Tuning a minibinder against bacterial dihydrofolate reductase

The starting design is a helical minibinder of 73 residues that sits against bacterial dihydrofolate reductase, mainly through its second and fourth helices. Every structure and outcome here comes from computer prediction, and none has been measured in the laboratory.

Target sequence: MSEIILIAAIAQTNGVIGDRGKLPWSIPEDLKRFRQLTLNHTVIMGRKTWEFDLQKRPLNQRTNVIVSSQSLTSNLPNVEFVRSLSEAFDRSDEKLFVMGGASIYRQALEFVDRMELTIVEGDYNGDVYFLEWRDRLDEFQLVRSEQRNGYRFETYCR

Starting binder sequence: DLLDRLYEAVKQGKDEDEIMKAFSEIAKESGKKEFLEAFEKFKKFVRKHVKDEERRNDLLDLFEDAYFYIFLR

Backbone model:
Amino acid sequence: MSEIILIAAIAQTNGVIGDRGKLPWSIPEDLKRFRQLTLNHTVIMGRKTWEFDLQKRPLNQRTNVIVSSQSLTSNLPNVEFVRSLSEAFDRSDEKLFVMGGASIYRQALEFVDRMELTIVEGDYNGDVYFLEWRDRLDEFQLVRSEQRNGYRFETYCR
Amino acid sequence: DLLDRLYEAVKQGKDEDEIMKAFSEIAKESGKKEFLEAFEKFKKFVRKHVKDEERRNDLLDLFEDAYFYIFLR
Repeated sequence: MSEIILIAAIAQTNGVIGDRGKLPWSIPEDLKRFRQLTLNHTVIMGRKTWEFDLQKRPLNQRTNVIVSSQSLTSNLPNVEFVRSLSEAFDRSDEKLFVMGGASIYRQALEFVDRMELTIVEGDYNGDVYFLEWRDRLDEFQLVRSEQRNGYRFETYCR
Repeated sequence: DLLDRLYEAVKQGKDEDEIMKAFSEIAKESGKKEFLEAFEKFKKFVRKHVKDEERRNDLLDLFEDAYFYIFLR
């Protein structure tokens, strides 16, 4: 049975996850952590993330699953298209990392077994938000918290 | 100047943490277009100056991961 993992970096005060197509912060340790957690596993993303943010560039050494209601195909061996998150979650992979965007995060919340969150402290302006993870915290246990200067890593499980 | 620092870190065999710090600094100061242009220059540099195939591929993968990490929406 696959573990469904939401992975996100989120501004603590207002839930910002992006500003004009870019993270508003630069945290090298979080880039390293993102790579270490996802390497050799399956990553799930929305069509807009795939087309506009990644410009159709897959993450190497990962299986890239793109959710789109459109009938899309790819010749790349590590890229697959599915019609829904339910279809994406029907996989037999050990771990399924949900990577956004915001719509995909919101849809995934009810299915997520684990949240790997980077909570970025301080005030950030942005135009993409994800606050809804806070509304479901009573369904999860905080099992790990690692404080840094200006951010922390939190792992929630259920 | 930031690319020059990245090139020197690579030539000196700096570890992954130092390389990722340099990527993050370039990303902080760049929009998506500028970052992709830096990536193309970095690919040319790595292909020319890094002989070990495994290290070459790792460096390119790290830059790809930095792009994804920074420009995810």

The binder's second helix runs past target Lys22, Ser26, Pro28, Leu31 and Lys32. On its fourth helix, Asp65 forms salt bridges with target Arg35 and Arg62, Phe68 rests against target Leu59 and Met99, and Tyr69 hydrogen-bonds to target Asp30. Each step mutates the current lead, the best design so far, and is compared with it.

Step 1. Is predicted binding worse or better with Phe39Ile + Ile70Val?

Result: Worse. Binder Phe39 lies against target Arg57, whereas Ile39 finds no lasting partner. Val70 keeps the backbone hydrogen bond to target Leu23. Losing the ring may be the cost, but the two mutations are not tested separately.

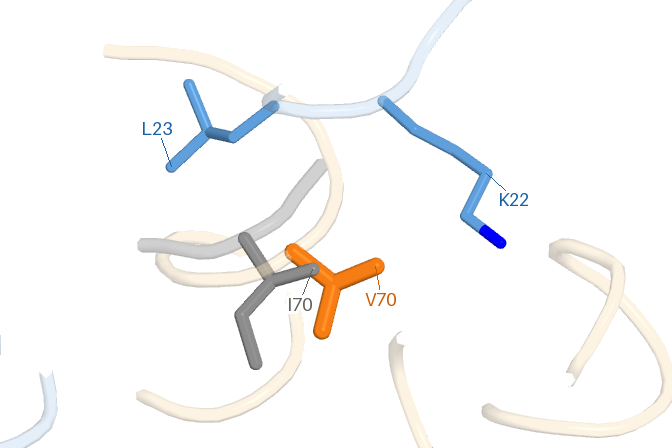
Ile70Val beside target Lys22 and Leu23, with the old side chain gray, the new one orange and target residues blue. Dashes in these pictures mark polar contacts in a single prediction; some don't hold up in repeat predictions, and the text doesn't count them.

Step 2. Going by the prediction, should Phe39Leu + Ala66Asp be avoided?

Result: Yes, predicted binding drops sharply, and the binder cannot be placed reliably. The pair removes the ring next to target Arg57 and puts a charge where binder Ala66 meets the nonpolar target Leu31. Either could be responsible.

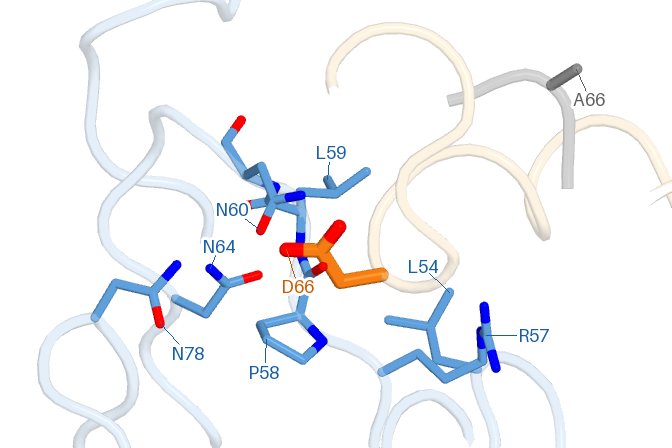
Ala66Asp, overlaid on the earlier design's pose, with target Leu54, Arg57 and Leu59.

Step 3. Does Phe68Leu leave predicted binding intact?

Result: No, it impairs it, and the binder's position becomes uncertain. Binder Phe68, on the fourth helix, nestles against target Leu59 and Met99. Leucine is also hydrophobic, so the loss of the flat ring shape may be what matters.

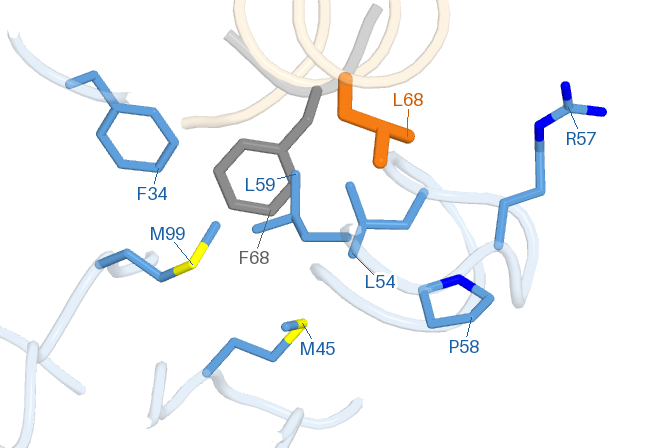
Phe68Leu among target Phe34, Leu54, Leu59 and Met99.

Step 4. Which prediction fits Lys32Arg: better, worse or tie?

Result: Better. On the binder's third helix, Lys32 hydrogen-bonds to the backbone of target Phe52. Arg32 instead bonds to the backbones of target Gly21 and Asp53 and forms a salt bridge with Asp53. Its broad guanidinium group probably helps by serving several acceptors at once. This becomes the current lead.

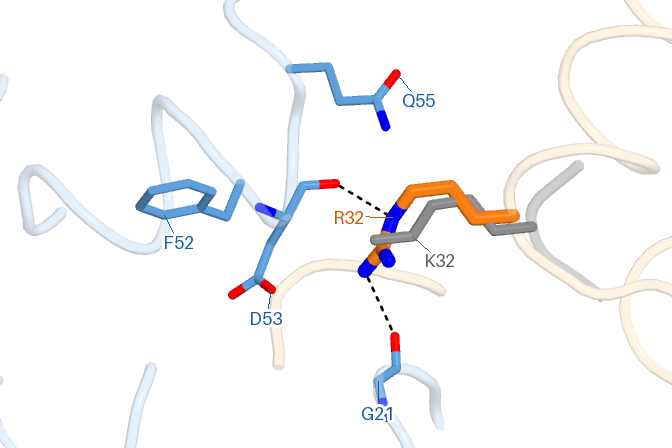
Lys32Arg with target Gly21, Phe52 and Asp53.

Step 5. Is modelled binding worse or better with Asp65Glu?

Result: Much worse, with no trustworthy placement of the binder. Binder Asp65 pairs with target Arg35 and Arg62. Glutamate keeps the charge but is one carbon longer, which suggests that the carboxylate must sit at just the right distance.

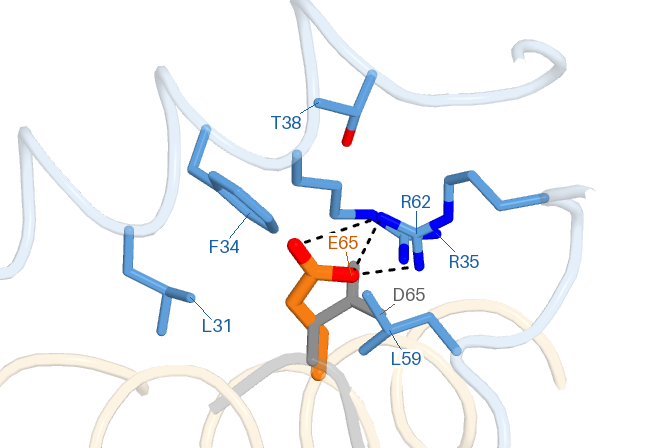
Asp65Glu with target Arg35, Leu59 and Arg62.

Step 6. Do the predictions advise against Ser24Val?

Result: No, it boosts predicted binding. On the binder's second helix, Ser24 touches target Pro28 and makes a backbone hydrogen bond to target Ser26. Val24 trades that bond for close contact with both residues, and a nonpolar side chain plausibly suits the proline ring better. Binder Arg73 also reaches target Asp53. Val24 joins the current lead.

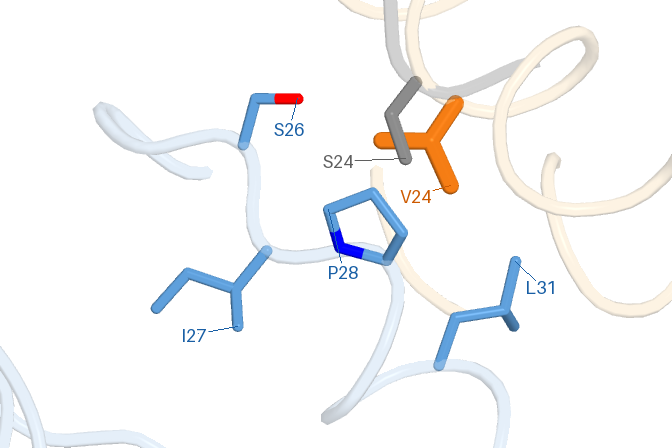
Ser24Val near target Ser26 and Pro28.

Step 7. Is binding expected to stay intact with Glu64Ile?

Result: Yes, essentially untouched. Binder Glu64 forms a salt bridge with target Arg57, while Ile64 simply leans against that arginine. Nonpolar contact seems to make up for the charge pair. A tie leaves the current lead in place.

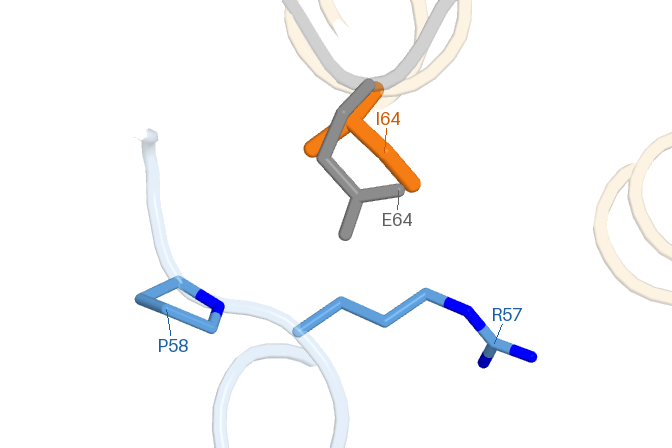
Glu64Ile beside target Arg57 and Pro58.

Step 8. Is Ala66Val predicted to be better, worse or a tie?

Result: Worse. Binder Ala66 only grazes target Leu31 in the current lead, and Val66 presses against it. The added contact does not explain the loss. Valine may crowd the site, or its branched shape may suit the helix less well.

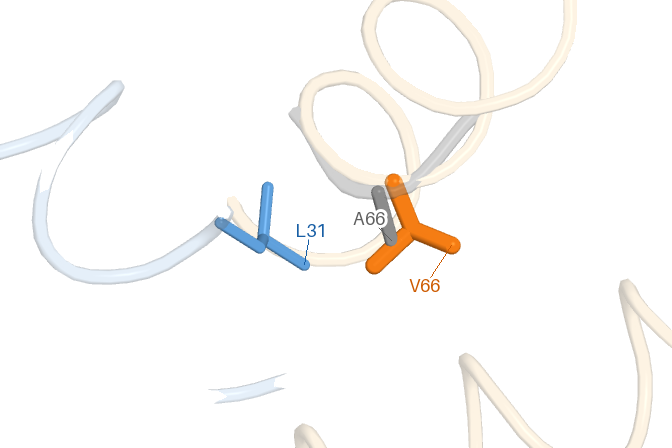
Ala66Val facing target Leu31.

Step 9. Is computed binding worse or better with Met20Ile + Glu64Ile?

Result: Better. Binder Ile20 keeps methionine's contacts with target Leu31 and Lys32 and adds Pro28. Ile64 gives up its salt bridge to lie against target Leu54 and Arg57, and binder Arg32 loses its bonds to target Asp53. Since Glu64Ile alone ties, the gain likely comes from Ile20, alone or in concert with Ile64. Both enter the current lead.

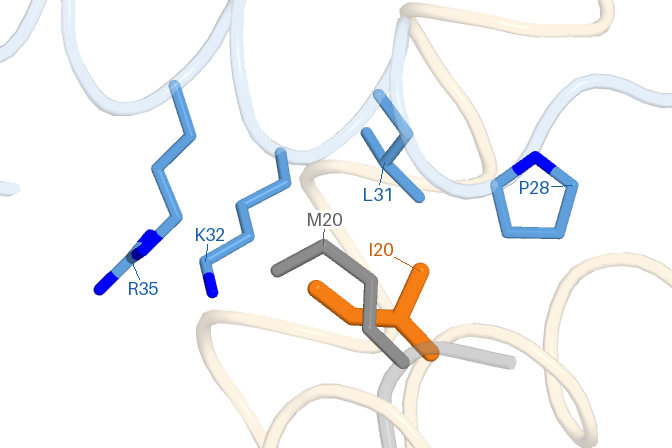
Met20Ile with target Pro28, Leu31 and Lys32.

Step 10. On predicted binding, should Leu62Tyr be avoided?

Result: Not necessarily; it is neutral. Binder Leu62 rests against target Arg35, and the larger Tyr62 also reaches target Leu31. Meanwhile binder Tyr69 loses touch with target Phe34, so gains and losses may cancel. Leu62 stays.

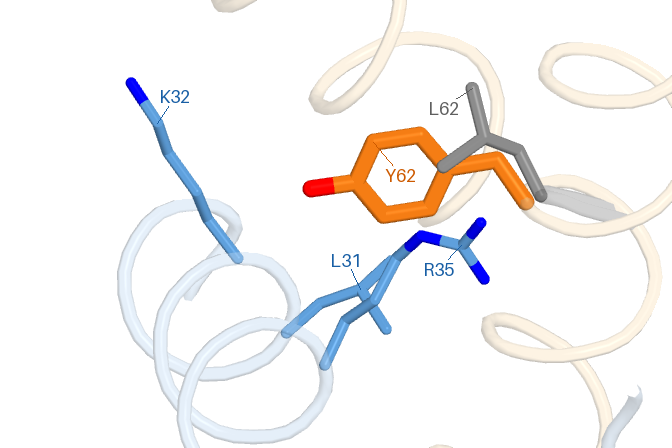
Leu62Tyr near target Leu31 and Arg35.

Step 11. Does Ile70Met + Arg73His leave modelled binding intact?

Result: Yes, it is about the same. Binder Met70 keeps the backbone bond to target Leu23 and also nestles against it. At the binder's tip, Arg73 only skims target Gly21 and Val128, while His73 touches target Ile17 and Leu23 and bonds to the Ile17 backbone. These additions bring no clear gain, and neither mutation is kept.

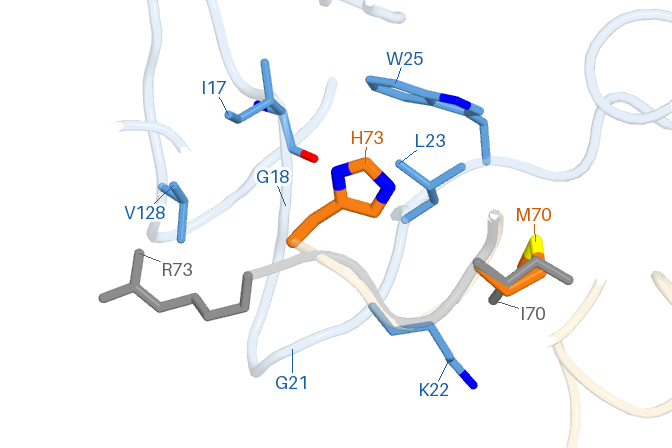
Arg73His and Ile70Met with target Ile17, Gly21 and Leu23.

Step 12. Which prediction fits Leu36Met + Asp61Glu: better, worse or tie?

Result: Worse, by a wide margin. Binder Leu36 sits against target Asp53 and Leu54, whereas Met36 merely brushes target Gln55 and Arg57. Binder Glu61 swaps aspartate's hydrogen bond with target Asn60 for one with Gln61 and gains a salt bridge to target Arg35. The lost leucine packing could matter, as could competition with binder Asp65 for Arg35, but this pair cannot tell us which.

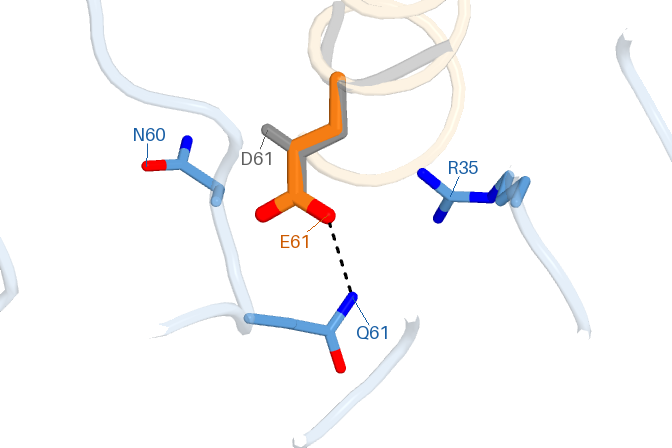
Asp61Glu with target Arg35, Asn60 and Gln61.

Step 13. Is predicted binding worse or better with Phe68His?

Result: Neither; unchanged. Binder Phe68 here touches target Met45, Trp50 and Leu59. His68 keeps only Leu59 but hydrogen-bonds to the backbone of target Arg57. Unlike leucine, histidine preserves a flat ring, which may explain why it is tolerated. Phe68 stays.

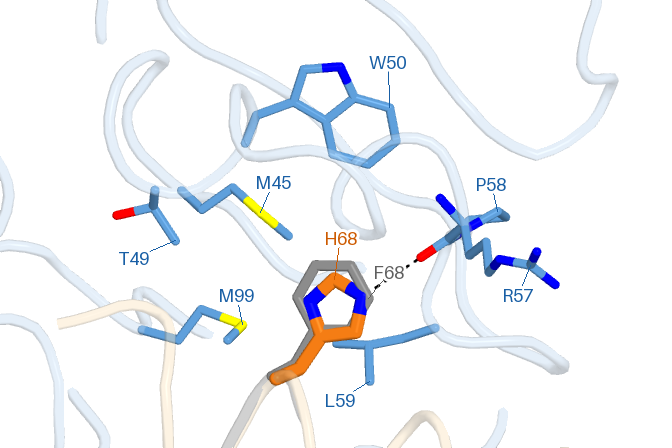
Phe68His among target Met45, Trp50, Arg57 and Leu59.

Step 14. Do the predictions advise against Arg73Leu?

Result: Not necessarily; it makes little difference. Binder Leu73 settles against target Ile17 and Gly18, where arginine has only glancing contact with Gly21 and Val128. The chain's last residue may be too mobile to add much. The current lead is unchanged.

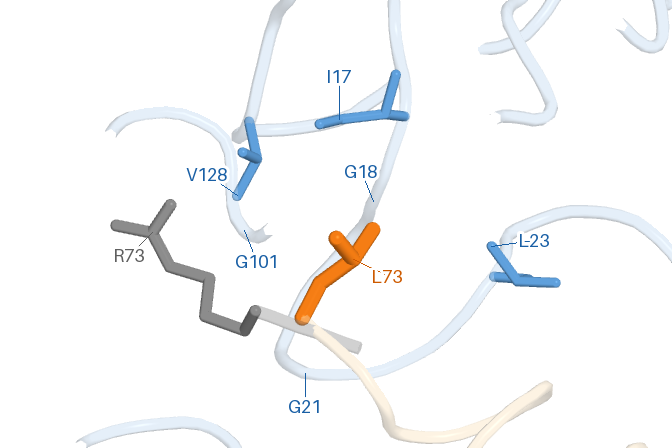
Arg73Leu near target Ile17, Gly18 and Gly21.

Step 15. Does Leu72Met leave computed binding intact?

Result: Yes, essentially untouched. In the binder's tail, Leu72 meets target Thr49, and Met72 extends to target Met99 as well. Longer hydrophobic reach apparently earns nothing here, and the mutation is not kept.

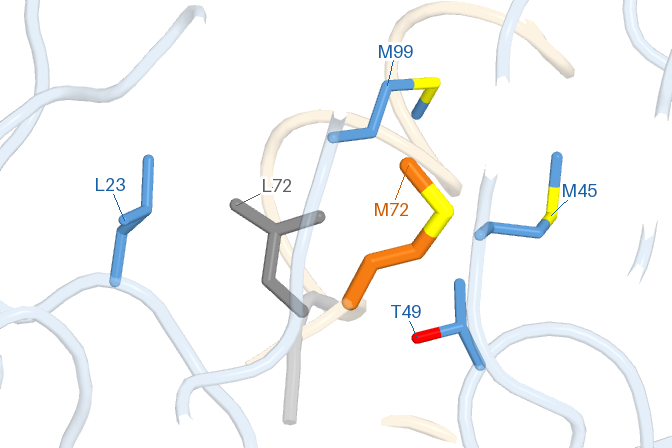
Leu72Met with target Thr49 and Met99.

Step 16. Is Leu72Ala predicted to be better, worse or a tie?

Result: Better. Binder Ala72 leaves target Thr49 and sits against target Asp53. Binder Arg32 regains its salt bridge with Asp53 and its bond to the target Gly21 backbone, and binder Tyr67 bonds to the Asp53 backbone. Removing bulk may let these neighbours settle into place. This becomes the current lead.

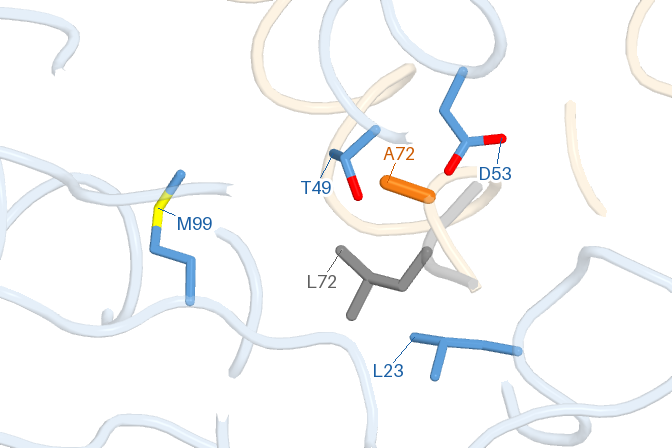
Leu72Ala with target Thr49, Asp53 and Met99.

Step 17. Is modelled binding worse or better with Lys28Ser?

Result: Neither; unchanged. Binder residue 28 bonds to target Lys22 through its backbone, so that link survives the swap. Serine adds a hydrogen bond to target Ser26 without evident benefit, and Lys28 stays.

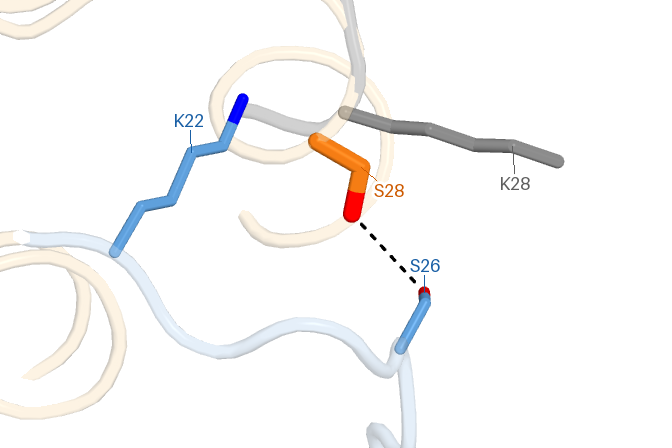
Lys28Ser beside target Lys22 and Ser26.

Step 18. Going by the prediction, should Phe68His be avoided now that the binder carries Ala72?

Result: Not necessarily; it is again neutral. Binder His68 keeps phenylalanine's contacts with target Leu54 and Leu59, exchanges Phe34 and Met99 for Pro58, and bonds to the target Arg57 backbone. That bond may offset the lost hydrophobic contact. Phe68 stays.

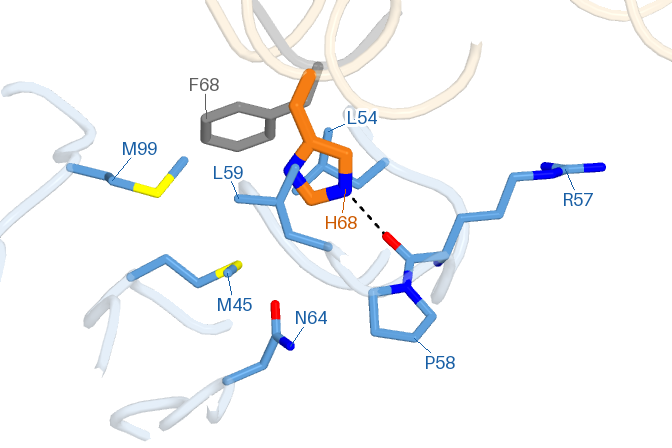
Phe68His with target Leu54, Arg57, Pro58 and Leu59.

Step 19. Does Asp65His leave predicted binding intact?

Result: No, it impairs it severely. Binder His65 touches target Phe34, Arg35, Leu59 and Arg62 and hydrogen-bonds to Arg62, but aspartate's salt bridges to Arg35 and Arg62 are gone. Together with the glutamate outcome, this suggests that the site needs both a negative charge and a short side chain.

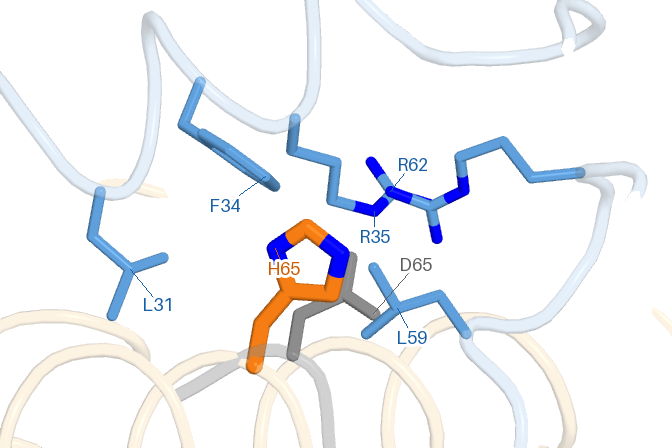
Asp65His with target Phe34, Arg35, Leu59 and Arg62.

The best design overall is the lead from step 16, carrying Met20Ile + Ser24Val + Lys32Arg + Glu64Ile + Leu72Ala. It is predicted to bind far better than the starting design, and its interface is modelled with confidence.

Final binder sequence: DLLDRLYEAVKQGKDEDEIIKAFVEIAKESGRKEFLEAFEKFKKFVRKHVKDEERRNDLLDLFIDAYFYIFAR

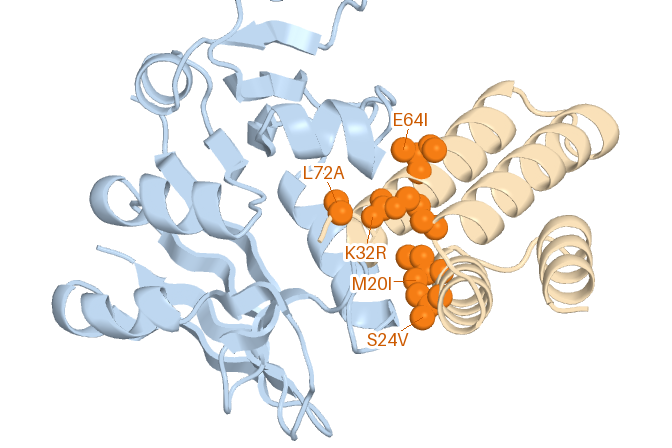
The whole final complex, with the target pale blue, the binder pale orange and side chains that differ from the start as orange spheres.

What does this target want from a binder? On the fourth helix, the predictions favor aspartate at 65 to pair with target Arg35 and Arg62, a flat ring at 68 against target Leu59, and a small alanine at 66. Binder Tyr69, with its bond to target Asp30, and the backbone links to target Lys22 and Leu23 remain in the final interface, although no step tests their removal. Elsewhere on the binder, the predictions favor branched nonpolar side chains at 20 and 24 around target Pro28, arginine at 32 facing target Asp53, and alanine at 72. Binder positions 28, 62, 64 and 73 tolerate the replacements tried.

The predictions argue against glutamate or histidine at binder position 65, leucine at 68 and valine at 66. They also call for caution in changing binder Phe39, Leu36 or Asp61, each tested only alongside another mutation. Throughout, extra contacts alone are a poor guide, and the fit of shape and charge appears to count for more.